The target is a Streptomyces antitoxin of the YwqK toxin-antitoxin family.

Target sequence: MSSMRRVDADDPDVDIDMGNRMLYQDELFTGEVAEYQGEQIVCLDVYLDGVRNGLSQMWYPDGAQKLKGTVVNGSALGEFLEWHPNGVLKSRKFFDDDIYSLKEESVWDEQGNLVREWRREDG

Starting minibinder sequence: SLVNLGKIQRLQLRGTLERIHAERPELAGVTEEDARREFSAEFFERYRFDAQGYYRELVRVFASR

Predicted complex (target, then binder):
Amino acid sequence: MSSMRRVDADDPDVDIDMGNRMLYQDELFTGEVAEYQGEQIVCLDVYLDGVRNGLSQMWYPDGAQKLKGTVVNGSALGEFLEWHPNGVLKSRKFFDDDIYSLKEESVWDEQGNLVREWRREDG
Amino acid sequence: SLVNLGKIQRLQLRGTLERIHAERPELAGVTEEDARREFSAEFFERYRFDAQGYYRELVRVFASR
């Protein structure tokens, strides 16, 4: 049972102001914004007073998970995961809460082989 | 070639450029097409969750031109 309102990103009443805040019918929006390809949801984000705040998810058109992570006050925080269309993990990024910096990144190919890894040195 | 953007990405780019044009008049000539030509799809996906980094990187790249 959900009390959160969901709107389609293609709704003509959806807009974004100069401060990159989500508007619905010219008011700051709180709820979910969904993007679709046909009937398939391909993106879902949570907004609080026009700012992304909550779960962020993307899917491939066939319904497989593409991306998942958490956004707090407009910025990614913690772990962001992305998958290849075949379901194998494609990337893992870790965002800390200081100056909005990516702290760790790992990337894998479709065979599951690590092809890139990077970590920021803490200062 | 031009990166295809979804509606939310297009609106975010528009809003960010409007802010840049207001705050940095020397960059008023930078268009959405300029940004879509300059940056990859990965860039736009990466920065949809980092509005400060988005503004900063657009300014950094185009101010150096």
């Amino acid at each position: 049972m959900s009390s959160m309102r969901r709107v389609d990103a293609d709704d003509p009443d959806v807009d974004i102001d100069m401060g990159n805040r989500m508007l619905y019918q010219d008011e700051l929006f709180t709820g979910e914004v969904a993007e679709y390809q046909g009937e398939q949801i391909v993106c879902l984000d949570v907004y609080l007073d026009g700012v992304r705040n909550g779960l962020s998810q993307m899917w491939y058109p066939d319904g497989a998970q593409k991306l998942k992570g958490t956004v707090v006050n407009g910025s990614a925080l913690g772990e962001f995961l992305e998958w290849h269309p075949n379901g194998v993990l494609k990337s893992r990024k870790f965002f800390d809460d200081d100056i909005y910096s990516l702290k760790e990144e790992s990337v894998w190919d479709e065979q599951g082989n690590l092809v890139r890894e990077w970590r920021r040195e803490d200062g | 070639s031009l990166v295809n953007l979804g509606k939310i990405q297009r609106l975010q780019l528009r809003g960010t450029l409007e802010r840049i044009h207001a705050e940095r008049p020397e960059l008023a000539g930078v268009t959405e097409e300029d940004a879509r030509r300059e940056f990859s799809a990965e860039f736009f996906e990466r920065y949809r969750f980092d509005a400060q980094g988005y503004y900063r990187e657009l300014v950094r790249v185009f101010a150096s031109r």

All structures and outcomes here are computed rather than measured, so every statement about binding is a prediction.

Step 1 makes the edits K7R and Q52E, which are predicted to stabilize the complex greatly. In the binder's first helix, K7 hydrogen-bonds to the backbone of target A9 and D11, and R7 extends this network to D10 and V14. Arginine's broad, donor-rich tip plausibly suits this stretch of backbone. Position 52, in the fourth helix, has no steady target contact before or after, so K7R is the likelier contributor, though it is not tested alone. Both edits enter the parent sequence, the best design so far.

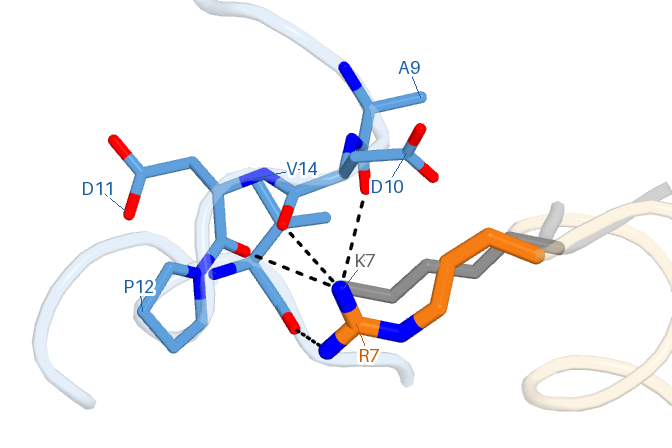
K7R beside target A9, D10, D11 and V14, with the old side chain in gray, the new one in orange and target residues in blue. Throughout, dashed lines are the polar contacts of just the one model drawn; some don't hold up in repeat predictions, and the text doesn't count them.

Step 2 tries I8R and R19K, and the pair is predicted to destabilize the complex severely. Binder I8 rests against target A9, M22, V33 and E35. R8 keeps these contacts and adds salt bridges to target E35 and D45 and a hydrogen bond to Y47, but sits near the positive R52. Binder K19 loses the contact R19 makes with target M18. The cost of placing a charge on a partly nonpolar patch may outweigh the new bonds. Neither edit is kept.

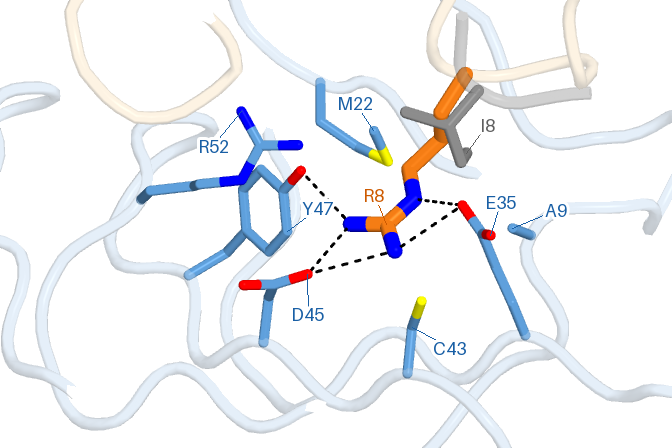
I8R among target A9, M22, E35, D45, Y47 and R52.

In step 3, R7K with G15L is predicted to be strongly destabilizing. K7 loses the hydrogen bond to target D10 and the packing against A9. Farther along the first helix, L15 reaches target I16, M18 and N20, where glycine only grazes the surface, but binder L11 loses target V14, and binder E18 and R19 lose M18. Leucine may be propping the helix away. The parent sequence stands.

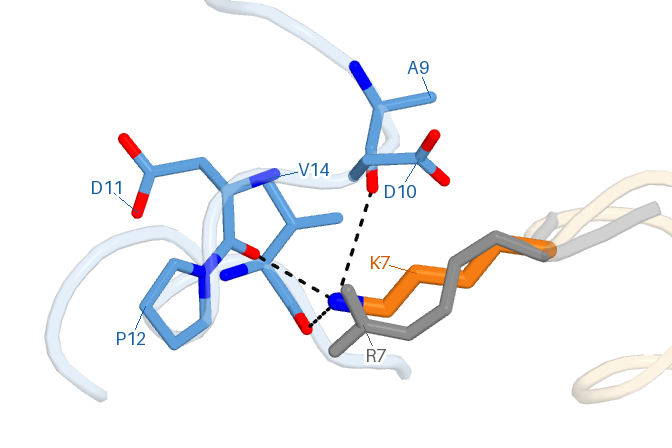
R7K beside target A9, D10, D11 and V14.

Step 4 pairs G15L with F49I and is predicted to destabilize the complex. L15 lies against target M18 and N20. In a binder loop, I49 keeps phenylalanine's contacts with target V71 and F80, gains A76 and gives up R52 and S56. Binder L11 again loses target V14, and binder R14 loses its salt bridge to D15, suggesting a disturbed first helix. The pair is dropped.

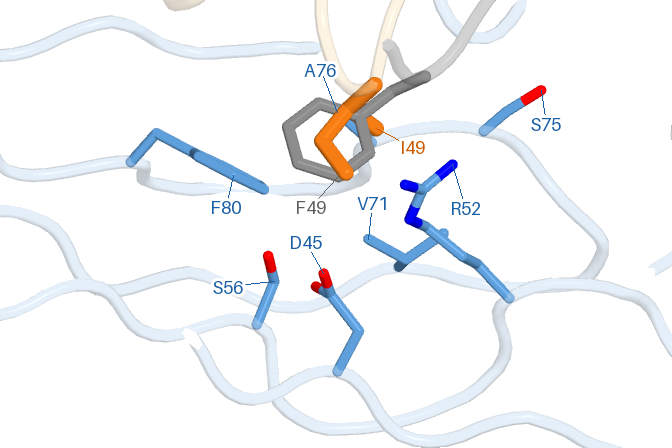
F49I near target R52, S56, V71, A76 and F80.

Step 5 combines I8F, R10E and F49D, for a large predicted destabilization. The variant cannot be placed reliably on the target, so its contacts are unknown. In the parent sequence, I8 and F49 both cover nonpolar target side chains, while R10 has no steady partner. Enlarging one packing residue while charging the other could upset both patches. None of the edits carries forward.

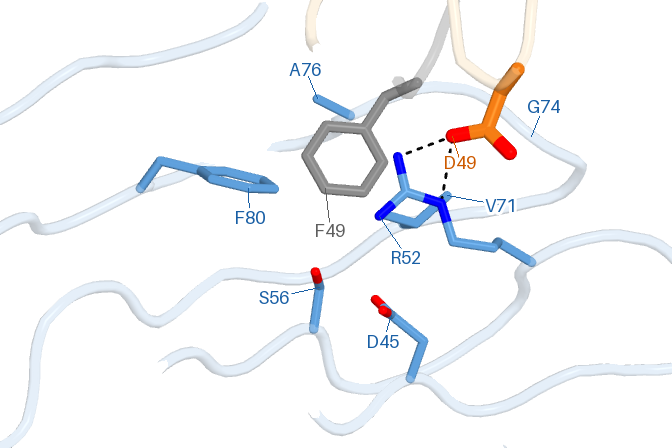
F49D with target D45, R52, V71 and F80.

Q12N, R14W and G15H, the edits of step 6, are predicted to destabilize the complex sharply. No dependable binding arrangement emerges. Beforehand, binder Q12 touches target N20, binder R14 pairs with target D15, and binder G15 lies close to target D17 and M18. Lost charge pairing and added bulk are both possible causes. The parent sequence is unchanged.

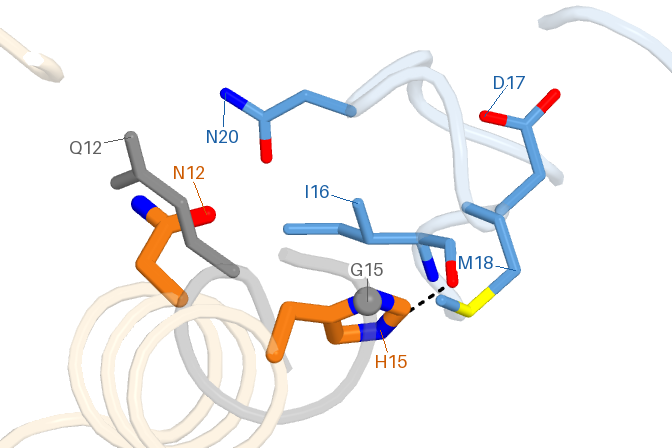
G15H and Q12N beside target I16, D17, M18 and N20.

Step 7 introduces I8W and G15I, which are predicted to destabilize the complex greatly. The binder's position is again uncertain. Tryptophan may be too large for the space by target A9, M22 and V33, and a branched isoleucine may crowd target D17 and M18, but there are no reliable contacts to confirm either idea. Both edits are discarded.

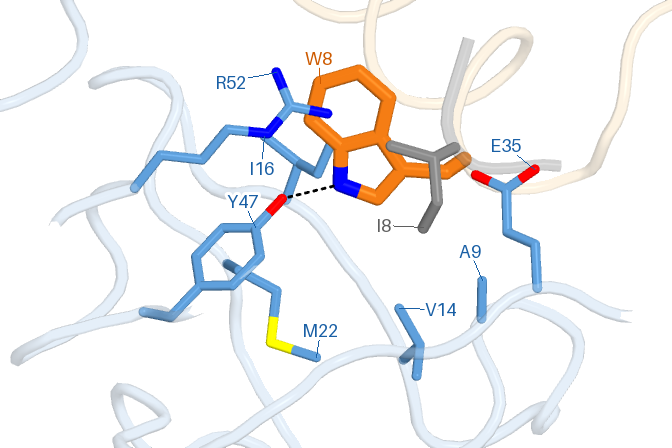
I8W among target A9, V14, I16, M22 and E35.

Step 8 makes the single edit S64G, which is predicted to leave stability about the same. This position, at the end of the binder's fourth helix, has no lasting target contact as either serine or glycine, which fits the outcome. The parent sequence keeps S64.

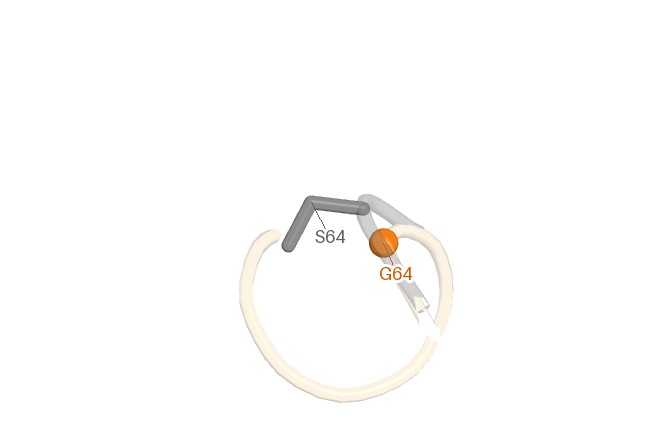
S64G, with no target residue near enough to be drawn.

In step 9, E18L and R48L together are predicted to destabilize the complex. L18 touches target M18 as glutamate does. In the binder loop, L48 keeps the backbone hydrogen bond to target R52 and removes a nearby like charge, but loses the salt bridge to target D45 and the packing against M58. Binder R7 also loses its bonds to the backbone of target D10, D11 and V14. These polar losses probably outweigh any relief of repulsion, and the edits are not kept.

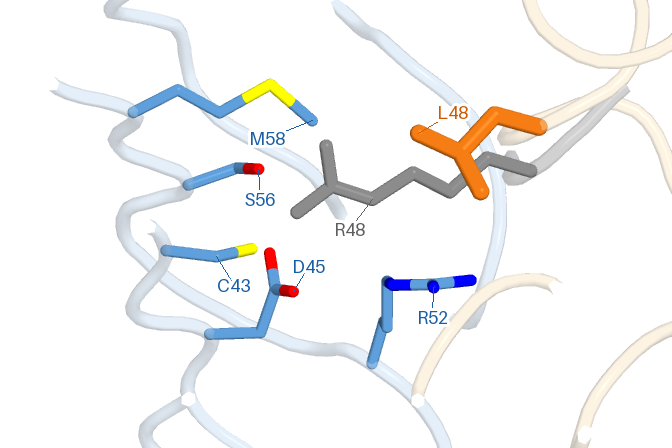
R48L near target D45, R52, S56 and M58.

Step 10 brings in F49D, A51P and Y55F, and the prediction is a less stable complex. D49 forms a salt bridge with target R52 and touches G74, but leaves V71 and F80. In the binder's fourth helix, P51 still meets target N20, and position 55 stays off the interface. Binder R48 loses its backbone bond to target R52. The new charge pair seems a poor trade for nonpolar packing, although proline could also contribute. The parent sequence stays.

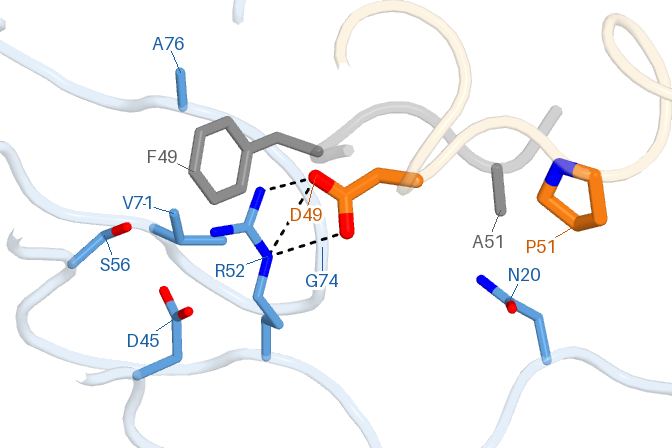
F49D and A51P with target N20, R52, V71 and G74.

Step 11 tests I8F, G15A and F49G, a set predicted to destabilize the complex. F8 shifts from target V33 and E35 toward V14 and I16, and binder A15 makes only glancing contact. G49 has no side chain to cover target V71 and F80, a plausible cost, though the effects cannot be separated. The set is dropped.

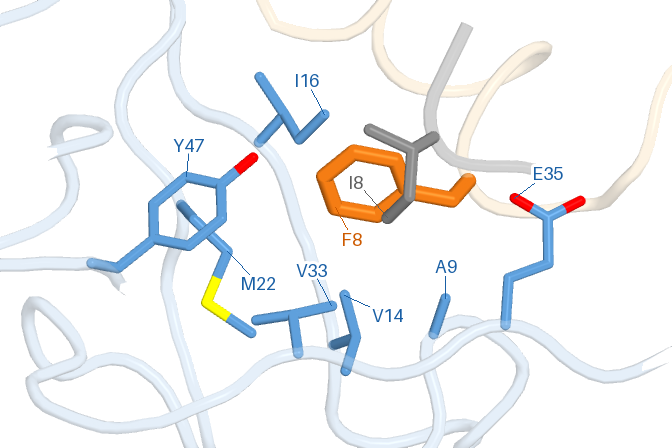
I8F among target A9, V14, I16, M22, V33 and E35.

Step 12 makes F49I alone, and it is predicted to stabilize the complex. I49 holds on to target V71 and F80 while giving up R52 and S56. The contacts alone do not explain the gain, though a compact, branched side chain may fit this nonpolar patch more comfortably than a ring. The result also points to G15L as the liability in step 4. F49I joins the parent sequence.

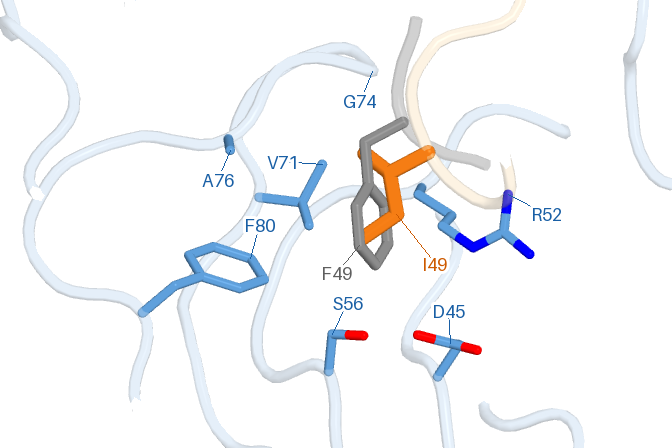
F49I beside target R52, S56, V71 and F80.

With L11Y, Q12N and R14N, step 13 is predicted to destabilize the complex severely. The variant has no trustworthy placement. In the parent sequence, L11 lies along target V14, D15 and I16, while binder Q12 and R14 only brush the surface. A larger, more polar tyrosine may not fit against that strand, but its effect is not isolated. No edit is retained.

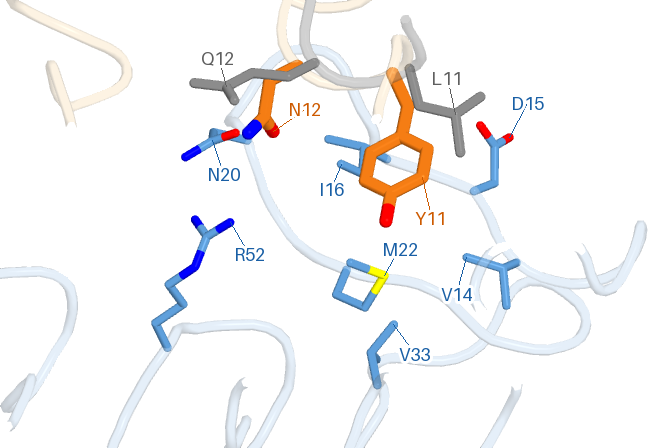
L11Y and Q12N, with the variant laid onto the earlier design's pose, near target V14, D15, I16 and N20.

Step 14 applies L11N, E18Y and R48W, and a large destabilization is predicted. Only the old contacts offer guidance, since the modelled arrangement is uncertain. Asparagine puts a polar group where leucine covers target V14 and I16, tyrosine adds bulk by target M18, and tryptophan cannot replace arginine's salt bridge to target D45. The parent sequence is left as it is.

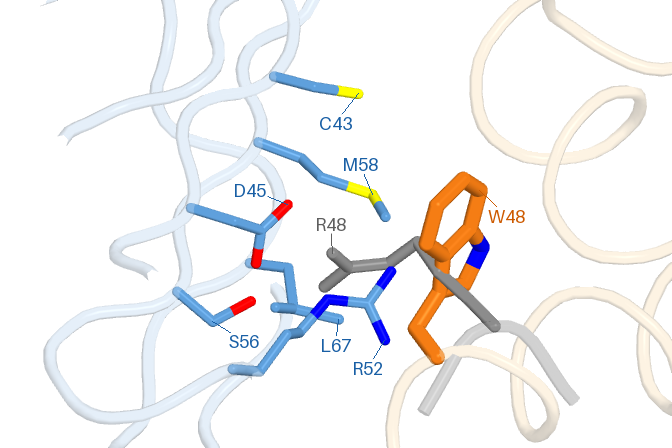
R48W with target D45, R52, S56 and M58.

Step 15 couples I8T with the reversal I49F and is predicted to destabilize the complex strongly. T8 hydrogen-bonds to target E35 but loses the packing on A9 and V33, and neighbouring binder R7 loses its bonds to target D10 and D11. F49 regains target R52 and S56, yet undoes the favorable edit of step 12. The loss of nonpolar contact at position 8 probably adds to that cost. Both edits are set aside.

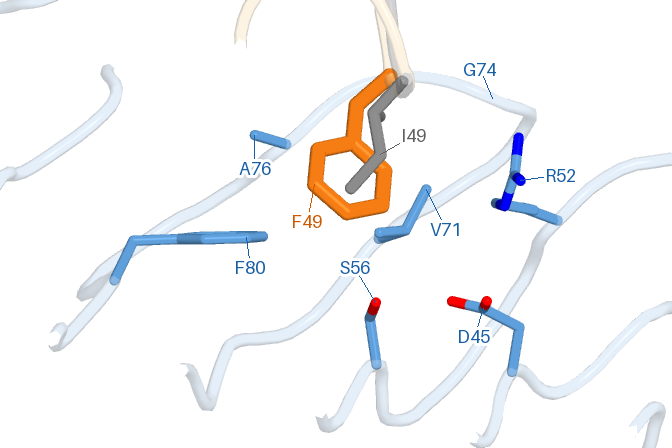
I49F near target R52, S56, V71 and F80.

In step 16, G6S, G15A and A22V are predicted to stabilize the complex. S6, just before the first helix, forms a hydrogen bond to target E35. The methyl group of binder A15 settles against target I16, while binder V22, like alanine, only skims target M18. Binder I49 gains contact with target R52, although R7 and I8 lose some of their contacts. Small additions may fill gaps without displacing the helix, but no single edit can be credited. All three enter the parent sequence.

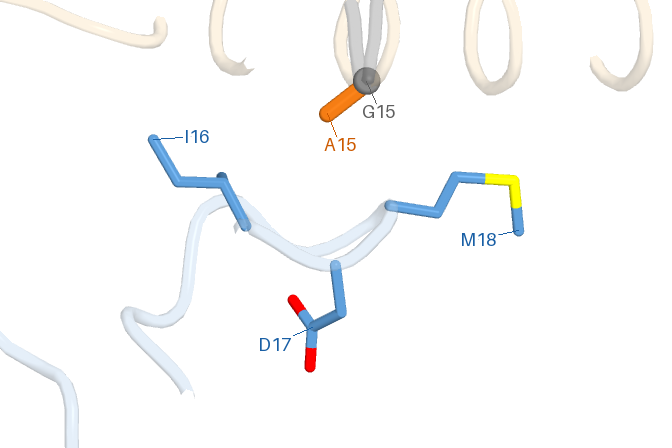
G15A beside target I16, D17 and M18.

Step 17 makes A15W, which is predicted to destabilize the complex greatly. W15 spreads over target I16, M18, G19 and N20 and hydrogen-bonds to the M18 backbone. Meanwhile, binder E18, I49 and A51 lose their contacts with target M18, R52 and N20, respectively. As with leucine, bulk here appears to buy local contact at the expense of the overall fit. The parent sequence keeps A15.

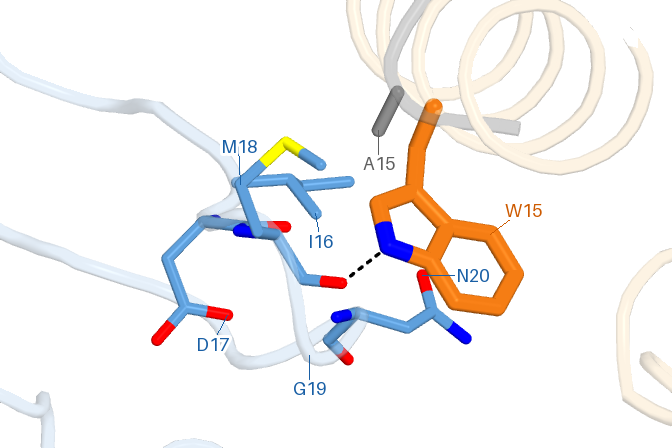
A15W with target I16, M18, G19 and N20.

The best design carries G6S, K7R, G15A, A22V, F49I and Q52E. It is predicted to form a far more stable complex than the starting design, and its interface is modelled with confidence.

Final sequence: SLVNLSRIQRLQLRATLERIHVERPELAGVTEEDARREFSAEFFERYRIDAEGYYRELVRVFASR

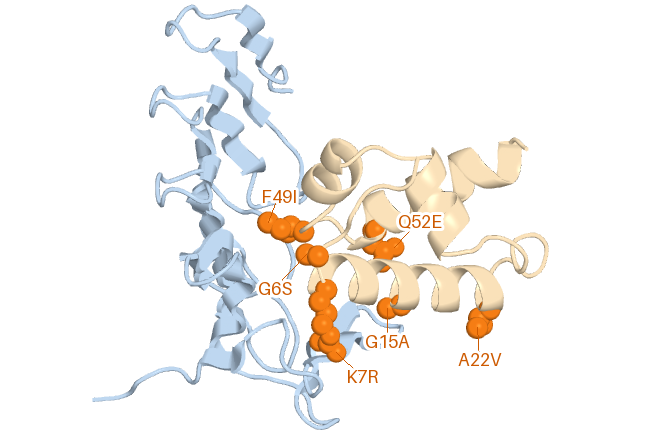
The whole final complex, with the target in pale blue, the binder in pale orange and side chains that differ from the start as orange spheres.

Along the binder's first helix, the predictions favor arginine at position 7 to bond with the backbone of target A9, D11 and V14, and medium-sized aliphatic side chains at 8 and 11 to cover target A9 and the V14 to I16 strand. Position 15 is best kept small, with alanine reaching target I16. Around these, the best design has S6 bonded to target E35, R14 paired with target D15, and E18 and R19 against target M18.

At the second patch, the predictions favor isoleucine at binder position 49 against target V71 and F80, and arginine at 48 paired with target D45, alongside a salt bridge from binder E45 to target K66. They disfavor bulk at 15, aromatic or polar replacements at 8 and 11, removal of arginine at 7 or 48, and aspartate or glycine at 49. The preferences for isoleucine over phenylalanine at 49 and alanine over tryptophan at 15 rest on single edits, while the others are inferred from edits made together.